Q: What is the target, and where does the binder sit?

A: It is an NAD(P)-dependent oxidoreductase of the SDR family, from Actinomycetes. The site combines an exposed strand edge with neighbouring helices. An 85-residue minibinder pairs its first strand with that edge and lays its second helix alongside. All structures and effects on binding here are computed estimates, not measurements.

Q: The sequences are these.

Target: MGPDKPLLDTTTEEWRRVLDVNVLGTANTMRVVVPGMRDRGWGRVVNFAGMAGKDGNPNLSVYSASKAAVIALTKSAGKELATGGVLVNVITPAVVATAVNASTAPDVLDRLTSLIPMQRIGRPEEVAELVAFLSSDRVSFSTGAVYDISGGRATY

Starting binder, the first reference: MSAFEALAKALPEPFDDREELVRRIAELAPANGFSIVTAINGDDGSLLLALRPSDDDGRTLFFVLIEPEPDDDRLRVRVFTVRVD

Predicted structure:
């Protein structure tokens, strides 16, 4: 998840580590597996970002930046691979919803829920259903796409 | 011993380089009758690869899950099979 602190308190080492894991890790995996998918004419890549990569989140500048990079990378790869049967998409869950399920006080949960137009926190099973769809042959005309799964909280 | 179990046994441990591990799986999978058909990059550096056997009956999916260890740079590899009815 990256450091949870003000931008001005982050270190270069924290930035390098998070970018290496989230951005280079994603890119290098695709560089290794996509050639085989292209040779077969079929493949699915699903990347995880987060709504922080779209809206930004105070105190999560490193994480937010890394997830914005994953979004941009997905768009680029999706366009480049569009004609070969390899679809590359990204989902953007609400990061706060996941953290809230672990240990959140009821009054904090109520405030976070009020920010979500659907008025509830998403469940891991709901995310898994979207991932399963994007990994299947049922997705056909969507590549380089950003799939929001924030209950309407994200602006795009 | 199934072909997938042979593949799983061939994976080296421990790994501390995700790219090298993925490259090794990409090399070993075809040699053992599998193709990587799906890659899911998680939000914490985890990676889930879905493999299809070359004699695909369409009912069984084979998975390799690569996840970082909590306290160091090492990687944990899990393999499992899911039958789709």
């Amino acid at each position: 998840m990256g450091p949870d602190k003000p931008l001005l308190d982050t270190t270069t080492e924290e930035w390098r580590r998070v970018l290496d894991v989230n951005v280079l890790g994603t890119a290098n995996t695709m560089r290794v597996v996509v050639p085989g998918m292209r040779d077969r004419g079929w493949g699915r890549v699903v990347n995880f970002a987060g709504m922080a990569g779209k809206d930004g989140n105070p105190n999560l500048s490193v994480y937010s930046a890394s997830k914005a990079a994953v979004i941009a990378l997905t768009k680029s790869a999706g366009k480049e691979l569009a004609t070969g049967g390899v679809l590359v998409n990204v989902i953007t869950p609400a990061v706060v919803a996941t953290a809230v399920n672990a240990s959140t006080a009821p009054d904090v949960l109520d405030r976070l829920t009020s920010l979500i137009p659907m008025q509830r926190i998403g469940r891991p099973e709901e995310v898994a259903e979207l991932v399963a769809f994007l990994s299947s042959d049922r997705v056909s005309f969507s590549t380089g796409a950003v799939y929001d799964i924030s209950g309407g909280r994200a602006t795009y | 011993m199934s072909a997938f179990e042979a593949l799983a046994k061939a994976l080296p441990e421990p790994f501390d380089d995700r790219e090298e591990l993925v490259r090794r799986i990409a090399e070993l999978a075809p040699a053992n009758g599998f193709s990587i058909v799906t890659a899911i990059n998680g939000d914490d550096g985890s990676l889930l690869l879905a493999l299809r056997p070359s004699d695909d009956d369409g009912r069984t999916l084979f998975f390799v899950l690569i996840e970082p260890e909590p306290d160091d740079d090492r990687l944990r590899v899990r393999v499992f099979t899911v039958r789709v009815d």

Is the binder edit Asp43Met predicted to impair binding?

A: Yes, severely. In the binder's loop, Asp43 rests against target Phe48 and makes a backbone hydrogen bond to Lys67. With methionine, the binder has no reliable placement. An uncharged, greasy side chain may suit this partly polar spot poorly. The reference stays.

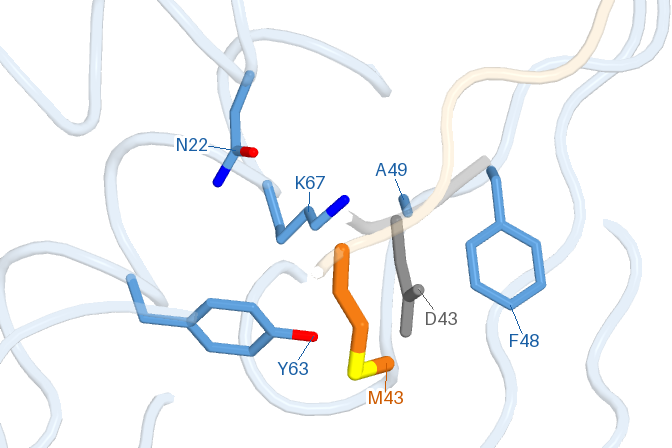
Asp43Met near target Phe48, Tyr63 and Lys67, with the old side chain gray, the new one orange and target residues blue. Only one of the repeated predictions is pictured each time, with dashes for its possible hydrogen bonds; the text follows the consensus of the predictions, so the two can differ.

Q: Estimate whether Val22Ile improves, impairs or maintains binding.

A: It likely improves it greatly. On the binder's second helix, Val22 touches target Val32, while isoleucine reaches Thr29 too. The extra carbon probably fills space against the target helix. Elsewhere, binder Glu19 gains a salt bridge to Arg31, and Asp43 gains one to Lys67 plus a hydrogen bond to Tyr63, though Thr38 leaves target Ser135. This variant becomes the reference.

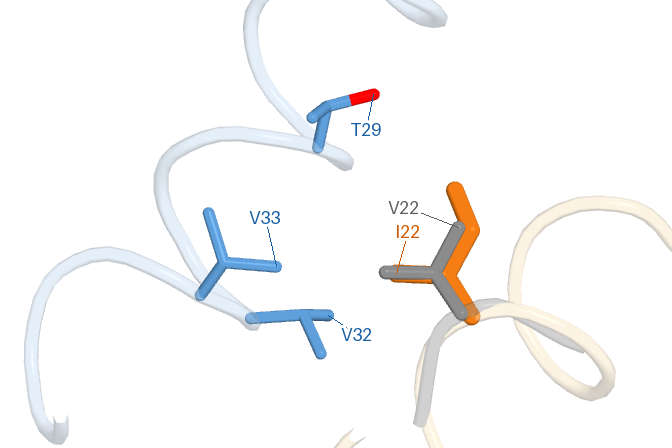
Val22Ile beside target Thr29, Val32 and Val33.

Q: With Glu19Leu, is the binder expected to become less sticky?

A: No, it is predicted to be stickier. On the same helix, Glu19 lies against target Asn28, hydrogen-bonds to it and pairs with Arg31. Leucine keeps only the packing. Exposed polar bonds compete with water and may be worth little, while leucine buries nonpolar surface and favors a helix. The edit joins Ile22 in the reference.

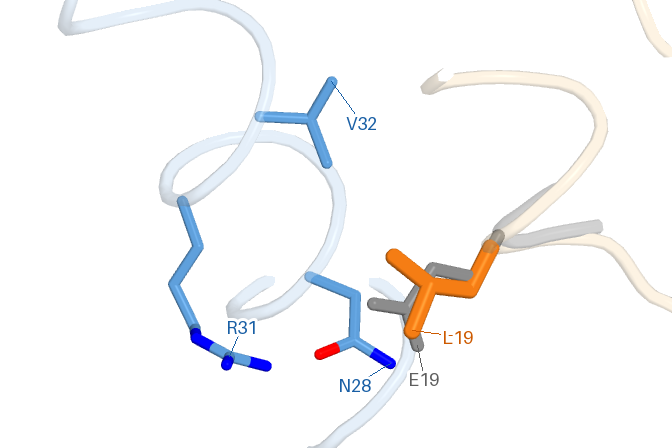
Glu19Leu beside target Asn28, Arg31 and Val32.

Q: Would you expect Ser35Thr to destabilise the complex?

A: No, stability likely stays about the same. Ser35, on the binder's first strand, touches target Arg40 and hydrogen-bonds to it. Threonine keeps the touch without the bond, and binder Arg23 no longer sits near the similarly charged target Arg31. These changes may be minor or may cancel. Serine is retained.

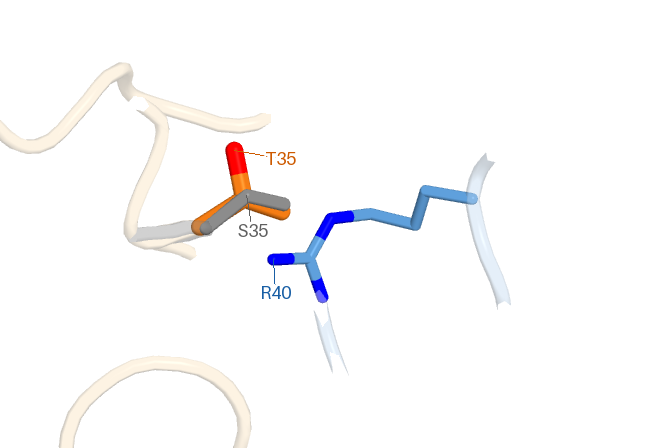
Ser35Thr beside target Arg40.

Q: Is Arg18Glu a good or bad idea for binding?

A: Bad: predicted binding drops sharply. From the binder's second helix, Arg18 lies against target Gly25 and hydrogen-bonds to its backbone and to Thr29. Glutamate, shorter and unable to donate such bonds, finds no lasting contact. The pose shifts, binder Asn41 stops packing against Asn47, and Asp43 loses its hydrogen bonds to Tyr63 and Lys67. Arginine stays.

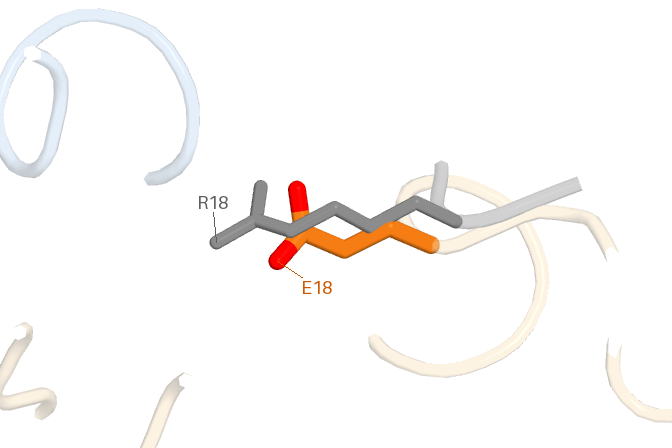
Arg18Glu, with the old binder laid onto the new pose and no target residue near enough to draw.

Q: Does Asp43Glu impair binding in the prediction?

A: No, binding is left about intact. The longer acid keeps the loop's contact with target Phe48 and its hydrogen bonds to Tyr63 and Lys67, but loses the Lys67 salt bridge. That bridge therefore seems dispensable, and either acid appears to suit a position where methionine does not. The reference keeps aspartate.

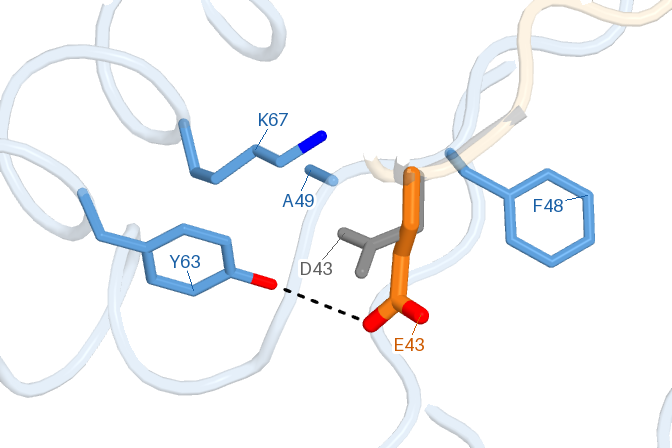
Asp43Glu beside target Phe48, Tyr63 and Lys67.

Q: What is the estimate for Leu49Phe?

A: It likely impairs binding heavily. Leu49, on the binder's second strand, only grazes target Val33, and phenylalanine holds no consistent contact. Binder Arg18 loses its bond to Thr29, Ile36 leaves Val33, and Arg23 moves away from Arg31, while Asp44 picks up target Val100. The ring may disturb the binder's own packing and displace its interface residues. The edit is dropped.

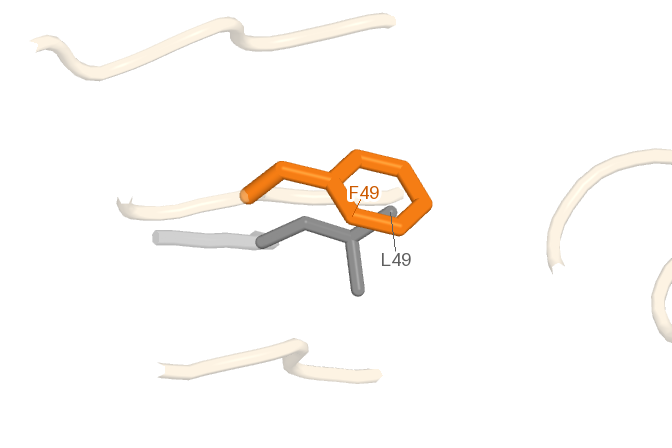
Leu49Phe, with the old binder laid onto the new pose and no target residue close enough to show.

Q: Would Arg18Gln make the binder less sticky?

A: Yes, less sticky by prediction, though the drop is smaller than with glutamate. The contacts with target Gly25 and Thr29 disappear again. Glutamine can donate hydrogen bonds, so arginine's reach, and perhaps its charge, seems to matter as well. The reference is unchanged.

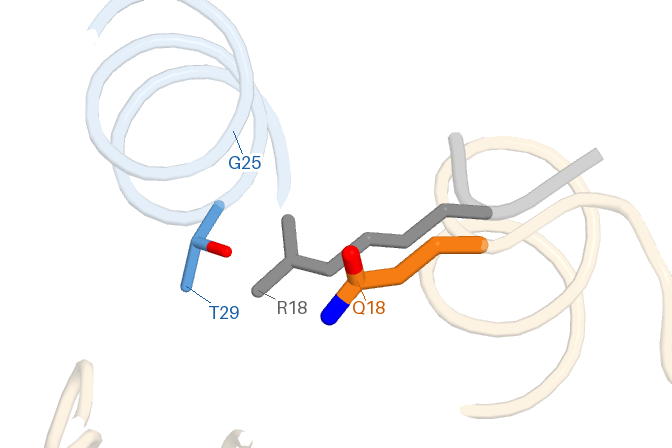
Arg18Gln near target Gly25 and Thr29.

Q: Should Asn41Ser be expected to destabilise the complex?

A: Yes, it is likely destabilised a great deal. On the binder's first strand, Asn41 nestles against target Thr26, Thr29 and Asn47, hydrogen-bonding to the last two. Serine retains only the backbone bonds to Val46 and Phe48. It is probably too short to fill this polar pocket, and strand pairing does not compensate. Asparagine remains.

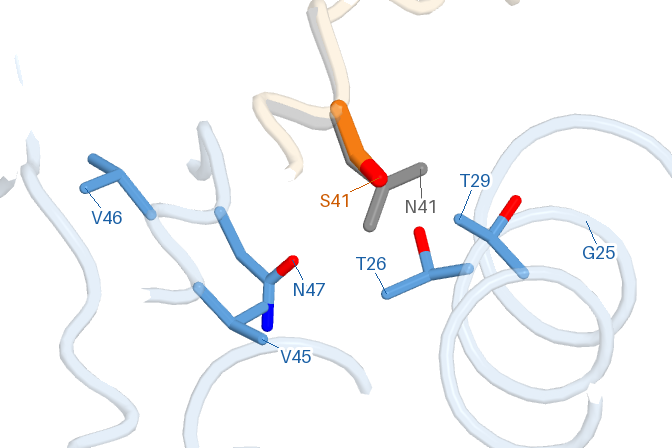
Asn41Ser among target Thr26, Thr29, Val46 and Asn47.

Q: Ile40Val: good or bad for binding?

A: Neither, as modelled binding holds about steady. Ile40, on the same strand, meets target Phe48 and Val131. Valine touches both, and Val46 as well. Both side chains are branched, nonpolar and comfortable in strands, which probably makes them interchangeable on this patch. Isoleucine stays.

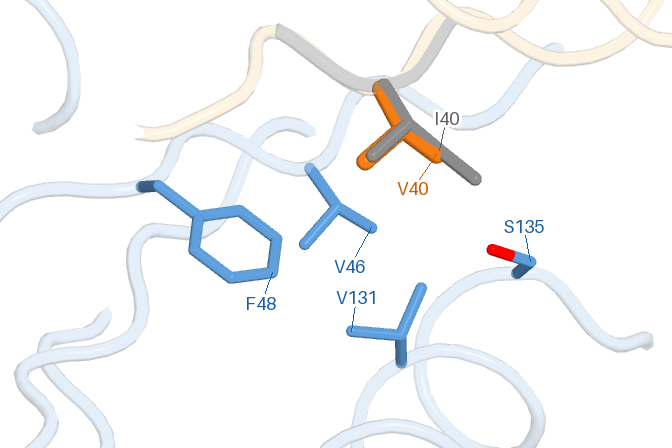
Ile40Val beside target Val46, Phe48 and Val131.

Q: Is binding predicted to suffer with Ile22Phe?

A: Yes, badly. Isoleucine fits against target Thr29 and Val32, whereas phenylalanine leaves the binder without a dependable pose. Taken with the valine result, this suggests a space that rewards one extra carbon but cannot hold a rigid ring. Ile22 is kept.

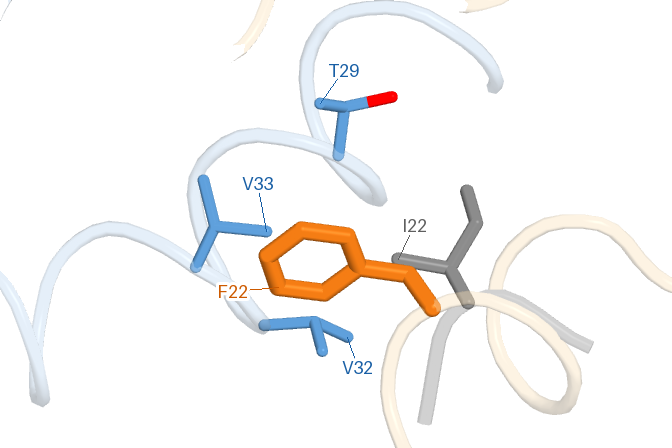
Ile22Phe laid onto the earlier design's pose, beside target Thr29, Val32 and Val33.

Q: Estimate the effect of Ala39Pro on binding.

A: It likely impairs it drastically. Binder Ala39 makes backbone hydrogen bonds with target Arg44 and Val46, in the middle of the strand pairing. The proline variant has no trustworthy placement. Proline lacks a backbone NH and restricts the chain's shape, so it probably breaks that pairing. Alanine is retained.

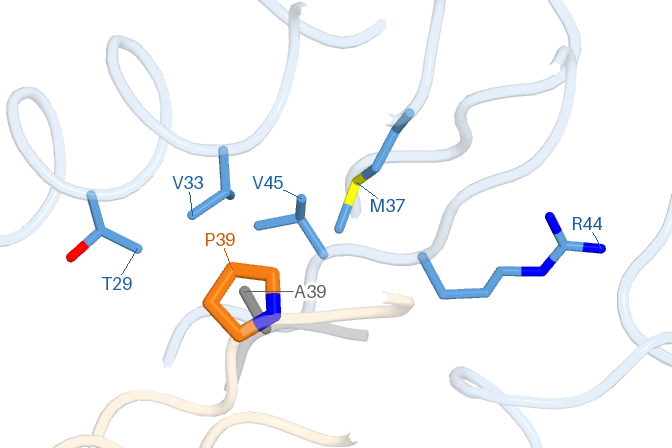
Ala39Pro laid onto the earlier design's pose, near target Val33, Arg44 and Val45.

Q: Does the binder lose stickiness with Asn41Ile?

A: Yes, it is predicted to, though less than with serine. Isoleucine preserves the backbone pairing and the packing against target Thr26 and Thr29, but loses Asn47 and the side-chain hydrogen bonds. Binder Arg18 also lets go of Gly25 and Thr29. Bulk seems to replace part of asparagine's role, with its polar amide needed for the rest. The reference stands.

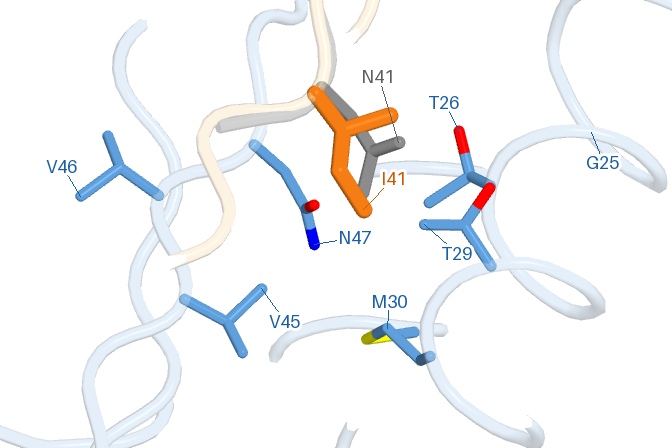
Asn41Ile among target Thr26, Thr29, Val46 and Asn47.

Q: Would you expect Leu47Tyr to destabilise the complex?

A: Yes, it is likely destabilised greatly. On the binder's second strand, both leucine and tyrosine touch target Thr29, but with tyrosine, binder Arg18 loses its hold on Gly25 and Thr29. The larger ring may crowd a spot where several binder side chains converge. Leucine stays.

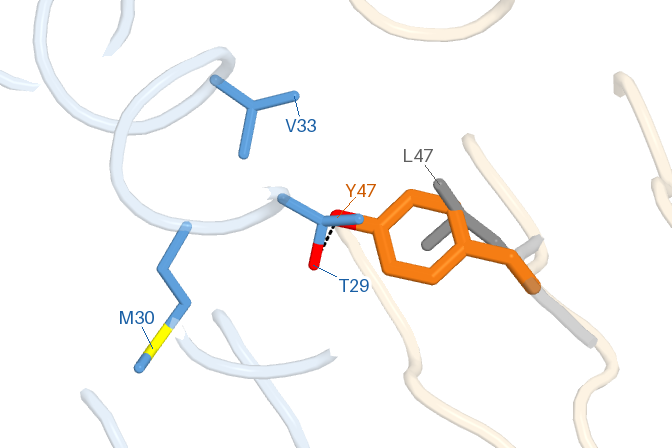
Leu47Tyr beside target Thr29, Met30 and Val33.

Q: Is Asp44Phe good or bad for binding?

A: Neither; predicted affinity is about the same. In the binder's loop, Asp44 just brushes target Val21, while phenylalanine settles against Met1. Neighbouring Asp43 loses its Phe48 contact and its hydrogen bonds to Tyr63 and Lys67. The new packing may offset this, or those contacts may count for little, which leaves the methionine result at 43 only partly explained. The edit is not adopted.

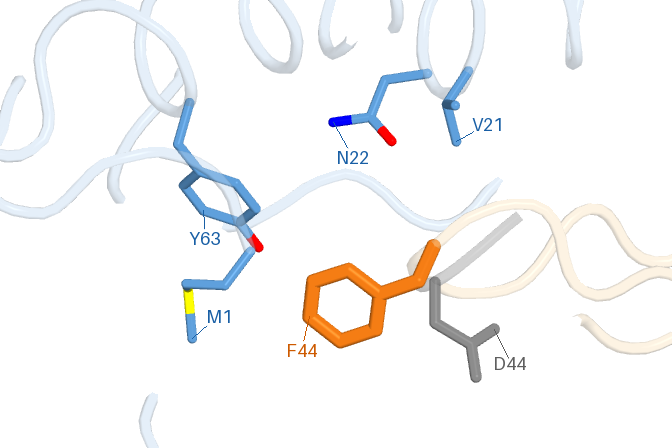
Asp44Phe near target Met1, Val21 and Tyr63.

Q: Which design is best overall?

A: The one carrying Val22Ile and Glu19Leu. It is predicted to bind far better than the start, with a confidently modelled interface.

Final binder: MSAFEALAKALPEPFDDRLELIRRIAELAPANGFSIVTAINGDDGSLLLALRPSDDDGRTLFFVLIEPEPDDDRLRVRVFTVRVD

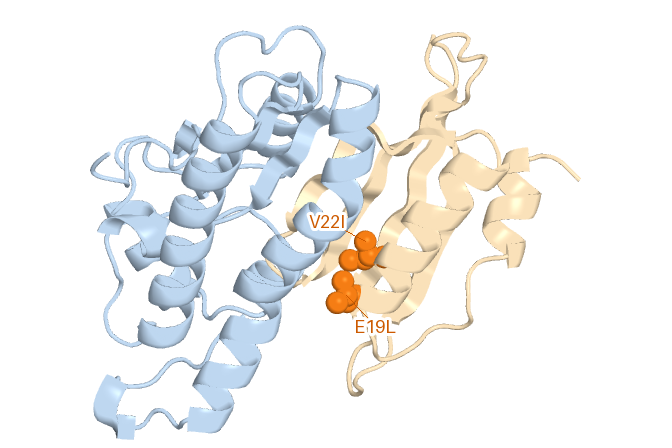
The whole final complex, with the target pale blue, the binder pale orange and the side chains that differ from the start as orange spheres.

Q: What does this target want from a binder?

A: The predictions favor an unbroken strand, with binder Val37, Ala39 and Asn41 bonding to the backbone of target Arg44, Val46 and Phe48. They also favor a close fit around target Thr29: asparagine at binder position 41, a long hydrogen-bond-donating arginine at 18, isoleucine at 22 and leucine at 47. Leucine is preferred to glutamate at 19, against target Asn28.

There is latitude for serine or threonine at 35, isoleucine or valine at 40, either acid at 43, and aspartate or phenylalanine at 44. The predictions argue against proline at 39, methionine at 43, replacing Arg18 with a shorter side chain, serine or isoleucine at 41, and aromatic rings at 22, 47 or 49.